Q: What is the target, and which binder is the starting point?

A: The target is a hemerythrin-like domain-containing protein from Planctomycetota, and the binder is a 93-residue miniprotein. All structures and outcomes here come from computation, not from experiment.

Target: MTASRPTTASVQALLEQHRQIEQIIGEIKEAILNHTTDCCAIAEKTKFLCRLLADHFRYEEEGGYFSEAVLVAPHLVERAKALESEHQSILDLLQSYCHKTCADGVDPQVWWATAKEAFLEFEKAIARHEHEENLLIQEAFLSDFGTKD

Starting binder: SRLVLGTVYLNVEGNEIEVIIESDDPDRAVIKIKADSGKEVEIPVNVNKAYEIMLALVAQREFFESLGVSEKDALKAIKRIFREMMKVAAKLQ

Backbone model:
Amino acid sequence: MTASRPTTASVQALLEQHRQIEQIIGEIKEAILNHTTDCCAIAEKTKFLCRLLADHFRYEEEGGYFSEAVLVAPHLVERAKALESEHQSILDLLQSYCHKTCADGVDPQVWWATAKEAFLEFEKAIARHEHEENLLIQEAFLSDFGTKD
Amino acid sequence: SRLVLGTVYLNVEGNEIEVIIESDDPDRAVIKIKADSGKEVEIPVNVNKAYEIMLALVAQREFFESLGVSEKDALKAIKRIFREMMKVAAKLQ
Repeated sequence: MTASRPTTASVQALLEQHRQIEQIIGEIKEAILNHTTDCCAIAEKTKFLCRLLADHFRYEEEGGYFSEAVLVAPHLVERAKALESEHQSILDLLQSYCHKTCADGVDPQVWWATAKEAFLEFEKAIARHEHEENLLIQEAFLSDFGTKD
Repeated sequence: SRLVLGTVYLNVEGNEIEVIIESDDPDRAVIKIKADSGKEVEIPVNVNKAYEIMLALVAQREFFESLGVSEKDALKAIKRIFREMMKVAAKLQ
């Protein structure tokens, strides 16, 4: 038995982080696509998202939550590790977006186009990552595992 | 109002367990687990988040342990509930 098994409370905390991240991503996307707020407000939300996502990935990695998936499908452990290793590339895309939102002296039209392009690239990467997580888990639970049991 | 989209009836080490999956939204569902002891839990889930659904269900090992069920049989029950939830998710899209 590991020293730190996820509990109902720790899973609820992780899921709340997911909800908060989704909400902030949706708010930024709406603001960028529909011009519902100014660039300063977007930059503030971006800084918050950067911190929140980094903390969330660290919490997920340190809490052993991917090892819970391995409990039911040990043969998928290498794919689970590969997905966990993608966290850094997703954070790099977010940091690139964050850097671009902080640029001074940029023509507003260029700023908006640049912020939109960088944010959509980040969102595409995190959505693909989540999709692959869902596929991994569906494979783990919906097929026979190849165990004798 | 919410519709019943899936049901699982289980006997887990002598515990009769009724699982009902309800939804009123294509993106959300509630998994209700009720044992004949009277113990119950409701698990709201995002239908599109299989990883989160799996974590929420695996955390219910505590619920099954409170019924005196072994971890092995708890995980087996959890796998069956997850399979039914994924069938419901496929019907919702």

Q: How does the binder sit?

A: Its two helices lie against a mostly helical surface. On the first, Y51 packs against target H18, F66, E133 and I137, and M54 against target A69, I137 and F141. Further along, R61, E62 and E65 make polar contacts with target R5, T8 and E68. The second helix brings F82, R83 and M86 to the target's hydrophobic I137, F141 and L142. This is the first template, meaning the best design so far, on which substitutions are made.

Q: Does binding get worse or better with R61Y/E62N?

A: Most likely neither, by the prediction, so the template stays. Binder R61 pairs with target E68 but also lies near the like-charged target R5. Tyrosine removes both attraction and repulsion, which may offset each other. Binder N62 only grazes target T8, so the glutamate's hydrogen bonds there seem dispensable in this design.

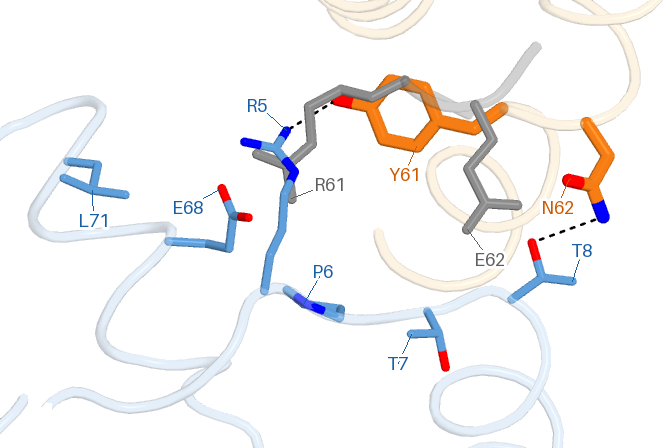
R61Y/E62N near target R5, T8 and E68, with old side chains gray, new ones orange and target residues blue. Throughout, dashed lines are the polar contacts of just the one model drawn; the description keeps to bonds found in a majority of the models.

Q: Does Y51D/E52R/L55V reduce the binder's hold on the target?

A: Yes, the predicted hold is greatly reduced, and the design is dropped. In the template, binder Y51 is extensively packed and hydrogen-bonds to target E60, E52 meets target L15 and H18, and L55 rests on target Y65. The variant has no reliable pose. A short aspartate near target E60 and E133 is a plausible problem, but the substitutions cannot be separated.

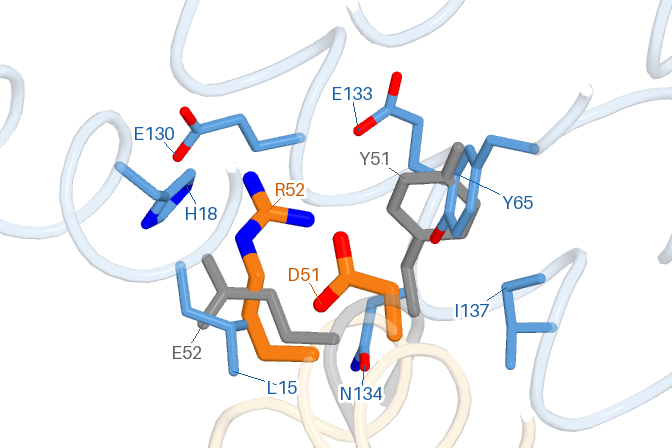
Y51D/E52R beside target L15, H18, E133 and I137.

Q: Is E65I/F82Y an improvement?

A: No, it is a predicted regression and is not kept. Isoleucine cannot keep binder E65's salt bridge to target R5, and tyrosine adds a hydroxyl where binder F82 packs on the nonpolar target I137 and F141. Either could cost something, though the pose is too uncertain to tell.

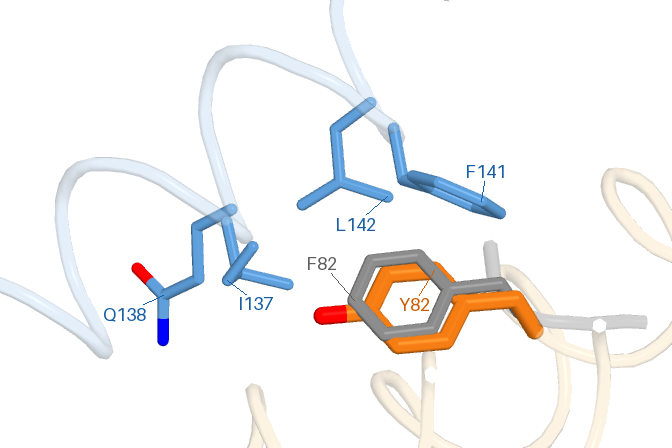
F82Y beside target I137, F141 and L142.

Q: What consequence does K49N/L75E/K79R have?

A: Predicted binding becomes much stronger, and this design becomes the template. In the binder's loop, K49's salt bridges to target E22 and E130 give way to a hydrogen bond from N49 to E130. On the second helix, K79 packed on target V72, F141 and F145, whereas R79 hydrogen-bonds to the backbone of target A140 and packs on F141 and D144. Binder P44 and E52 also gain contacts with target R19.

Binder E75 replaces a leucine that hardly reached target V72, and it sits near the like-charged target E68, so the gain may come despite it. No single substitution can take the credit.

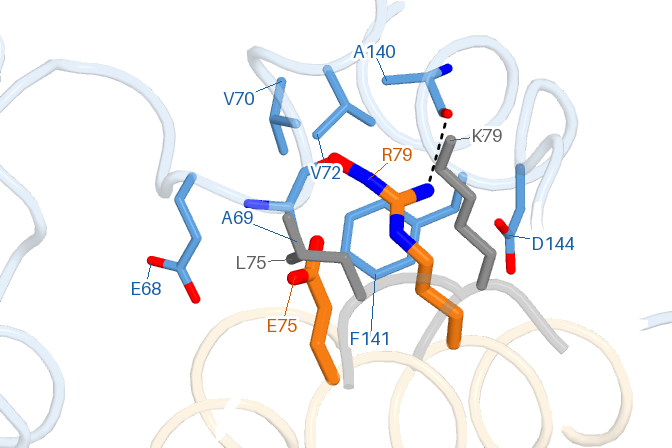
K79R/L75E near target E68, V72, A140, F141 and D144.

Q: Is binding worse or better with N48H/A56Y/E75K?

A: Much worse, according to the model, so the template is unchanged. Binder H48 only brushes target N134, and K75 escapes the repulsion from target E68 without finding a partner. Y56 packs on target V11 and L15, where alanine had little contact, but binder P44, N49 and Y51 lose contacts with target R19, E130 and H18, respectively. The large ring may be pushing the helix out of place.

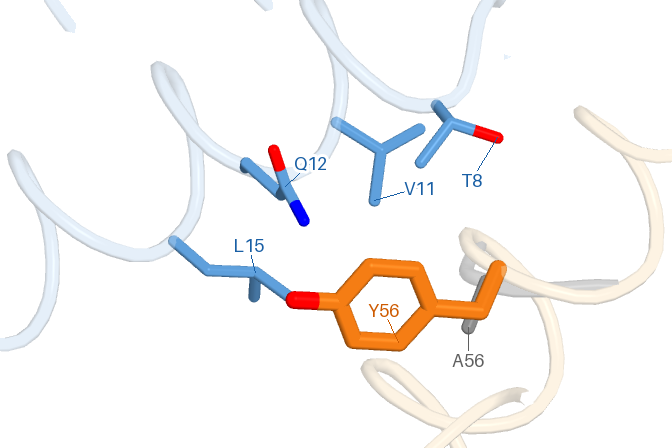
A56Y near target V11 and L15, with the old binder laid onto the new pose.

Q: Does P44Y/R83I loosen the hold?

A: Yes, the computed hold is far weaker, and both are discarded. Binder P44, on a strand, makes a backbone hydrogen bond to target R19, and R83 packs on target L142. Replacing proline could alter that backbone, while isoleucine lacks arginine's reach and charge. Without a dependable pose, the cause remains open.

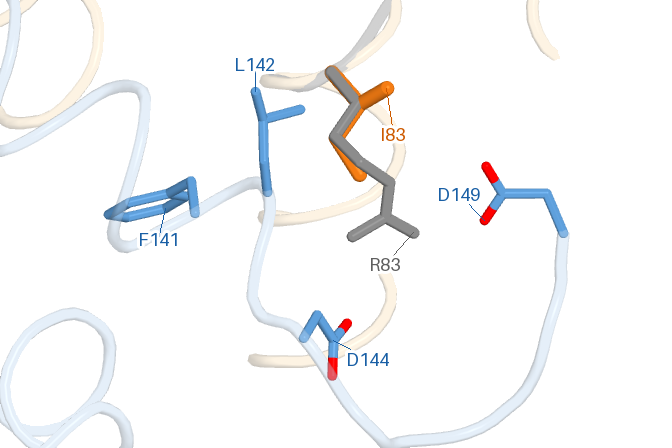
R83I near target L142, D144 and D149, with the variant laid onto the earlier design's pose.

Q: Does A50S/L57H represent an improvement?

A: Yes, a large predicted improvement, and it becomes the new template. Binder A50 lay against target N134 and Q138. S50 hydrogen-bonds to target Y65 through both backbone and side chain, and packs on N134 and I137. Binder L57 had no lasting contact, whereas H57 hydrogen-bonds to target E68 and packs on F141, which suits a ring that is both polar and flat.

The pose shifts too. Binder V47 gains target Q138 and L142, and Y51 reaches target L14, while the hydrogen bonds from P44 to target R19 and from N49 to target E130 disappear. The gain probably reflects this whole reseating.

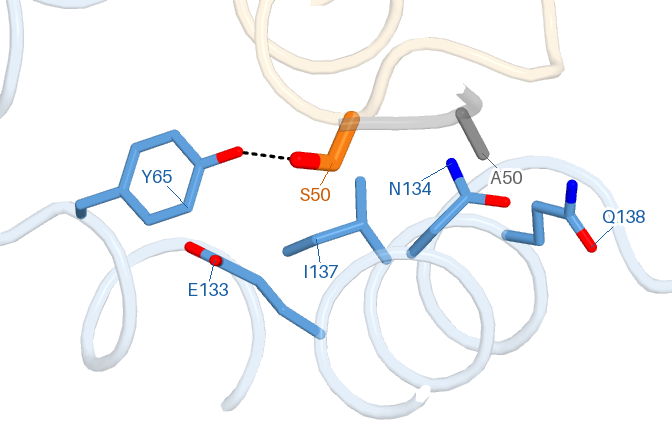
A50S beside target Y65, N134 and I137.

Q: What does E62Y/R79E/F82Y do to binding?

A: It is predicted to weaken, so none is kept. Binder Y62 packs on target T7 and T8 but loses the glutamate's hydrogen bonds. In this template, binder R79 forms a salt bridge with target D149, which E79 gives up, packing on target F145 instead. Y82 keeps phenylalanine's contacts with target F141 and L142, and binder H57 loses its hydrogen bond to target E68. F82Y has now appeared in two setbacks, though never alone.

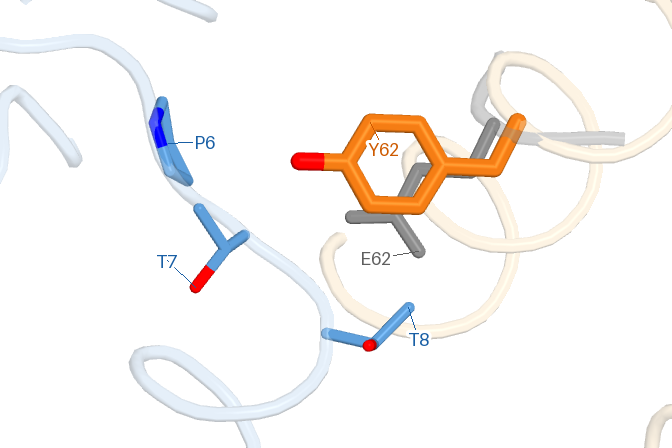
E62Y beside target P6, T7 and T8.

Q: Does binding get worse or better with I53R/E62A/M86Y?

A: Far worse, the prediction says, and the template stands. Binder I53 packs on target I137, Q138, F141 and L142, but arginine keeps only Q138, and binder V47 loses its contacts with Q138 and L142. A62 leaves target T8, while Y86 meets target L142 as methionine did. A charge on the hydrophobic patch is the likeliest cause, although it is not tested alone.

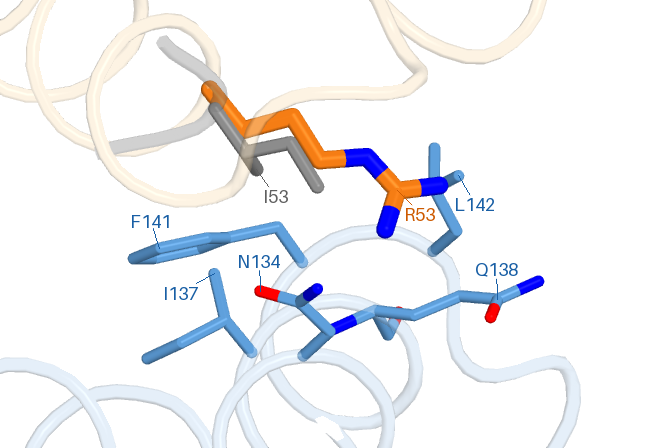
I53R beside target I137, Q138, F141 and L142.

Q: Does R61K/R79Y/M86Q reduce the hold?

A: No, the modelled hold is about the same, and the template is retained. Binder K61 keeps the salt bridge to target E68 but loses the hydrogen bond to target P6. Y79 trades the bridge to target D149 for hydrogen bonds to target D144 and the F145 backbone, with packing on F145 and K148. Q86 still rests on target L142. The new contacts apparently make up for the old.

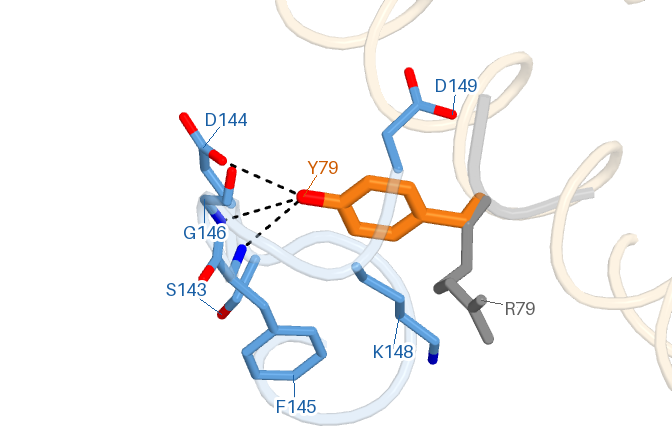
R79Y near target D144, F145, K148 and D149.

Q: Is E52Y/E75L an improvement?

A: No, predicted binding is neither better nor worse, so they are not adopted. Binder Y52 keeps the packing on target L15 and adds a hydrogen bond to target R19, to no evident benefit. Binder position 75 only skims target V72 with either side chain, which suggests it is peripheral.

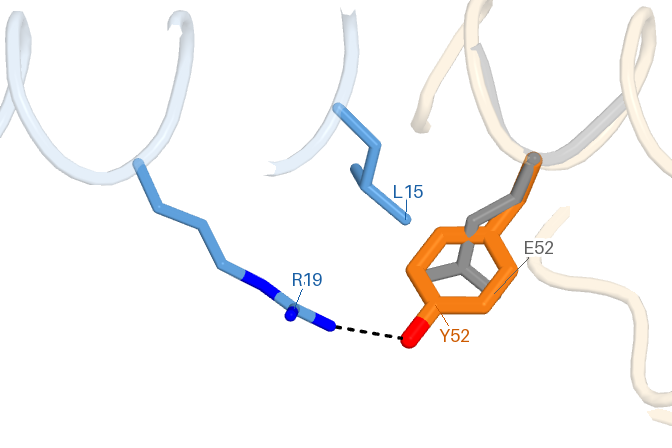
E52Y beside target L15 and R19.

Q: What consequence does N49D/H57Y/A59S have?

A: Essentially none in the prediction, and the template stays. Binder Y57 loses histidine's hydrogen bond to target E68 but still packs on E68 and F141 and adds V72, so a ring here may matter more than that bond. Binder positions 49 and 59 remain marginal, the first near target L15 and N134, the second near T8. Binder E52 gains a salt bridge to target R19.

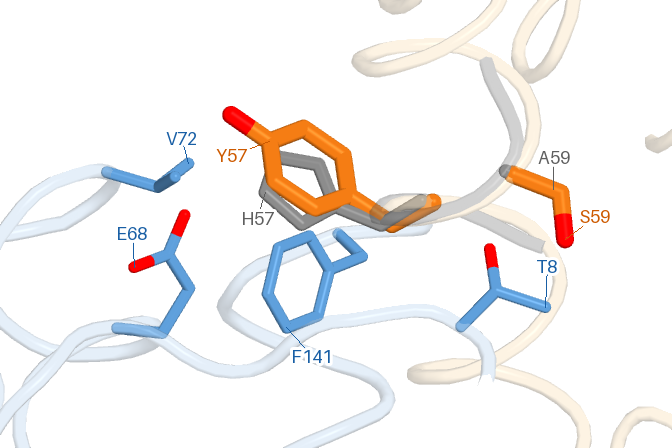
H57Y/A59S near target T8, E68, V72 and F141.

Q: Is binding worse or better with M54Y/A59F/K76I?

A: Much worse, as computed, and the design is set aside. Binder M54 fits among target V11, Y65, E68 and F141. Tyrosine loses E68 but adds target P6 and a hydrogen bond to the Y65 backbone. F59 packs on target T8, and I76 loses lysine's faint contact with target D149. Meanwhile, binder H57 stops packing on target E68, and V58 and R61 lose contacts with target P6. The added bulk may disturb the seating of the helix.

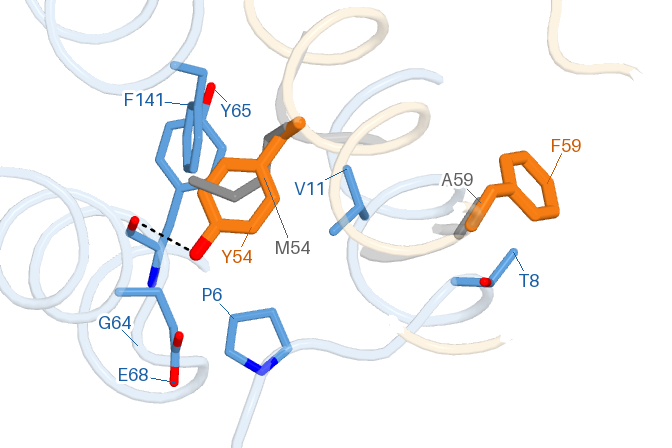
M54Y/A59F among target P6, T8, V11, Y65, E68 and F141.

Q: Does S50H/R83E weaken the hold?

A: No, the expected hold is little affected, and the template is unchanged. Binder H50 keeps serine's bonds to target Y65 and adds others to target E130, E133 and N134. E83 gives up arginine's salt bridge to target D149 and packs on target F145. These changes may cancel, or both may matter little.

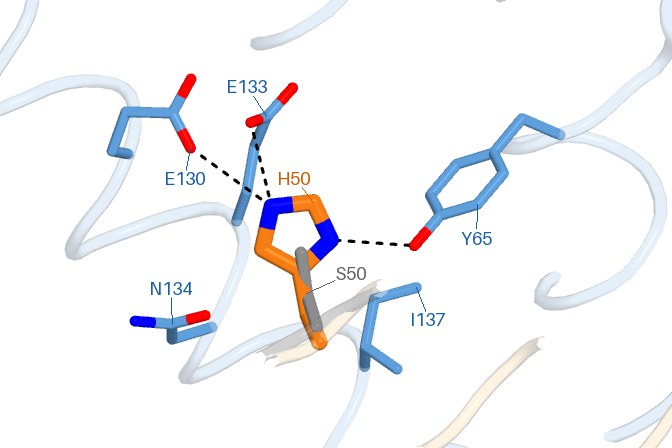
S50H beside target Y65, E130, E133 and N134.

Q: Does Y51K/L55F represent an improvement?

A: No, the prediction is about level, so neither is carried forward. Binder K51 loses tyrosine's packing on target H18 but still lies along target L14, L15 and Y65, hydrogen-bonds to H56, and forms salt bridges with E60 and E133. A long chain with a positive tip seems to suit this partly greasy, partly acidic site. Binder F55 covers target T8 and V11 as leucine did.

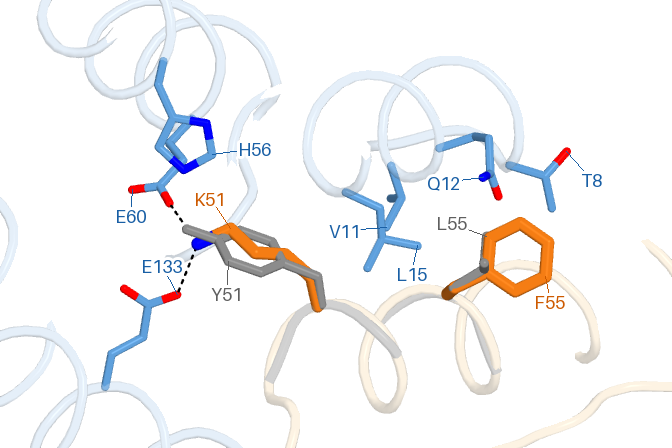
Y51K/L55F near target T8, V11, L15, H56, E60 and E133.

Q: Which design is best overall?

A: The one carrying K49N/A50S/L57H/L75E/K79R. It is predicted to bind far better than the start, with a confidently modelled interface.

Final binder: SRLVLGTVYLNVEGNEIEVIIESDDPDRAVIKIKADSGKEVEIPVNVNNSYEIMLAHVAQREFFESLGVSEKDAEKAIRRIFREMMKVAAKLQ

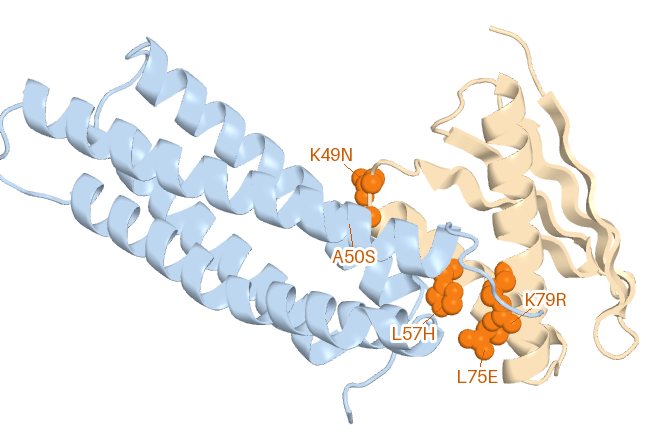
The final complex, with the target pale blue, the binder pale orange and side chains that differ from the start as orange spheres.

Q: What does this target want from a binder?

A: The predictions favor a snugly seated first helix, with hydrophobic binder I53 and M54, backed by F82 on the second helix, covering target I137, F141, L142 and nearby Y65. They favor a hydrogen-bonding serine or histidine at binder 50, tyrosine or lysine at 51 to reach target H56 and E60, leucine or phenylalanine at 55 over target T8 and V11, and a histidine or tyrosine ring at 57 against target E68 and F141. At the edge, binder 61 accepts arginine or lysine opposite target E68, and 79 accepts arginine or tyrosine beside the target's acidic tail.

They argue against a charge at binder 53, aspartate at 51, and bulky rings at 54, 56 or 59, and suggest caution with tyrosine at 44 or 82 and glutamate at 79. Each warning is an inference from substitutions made together.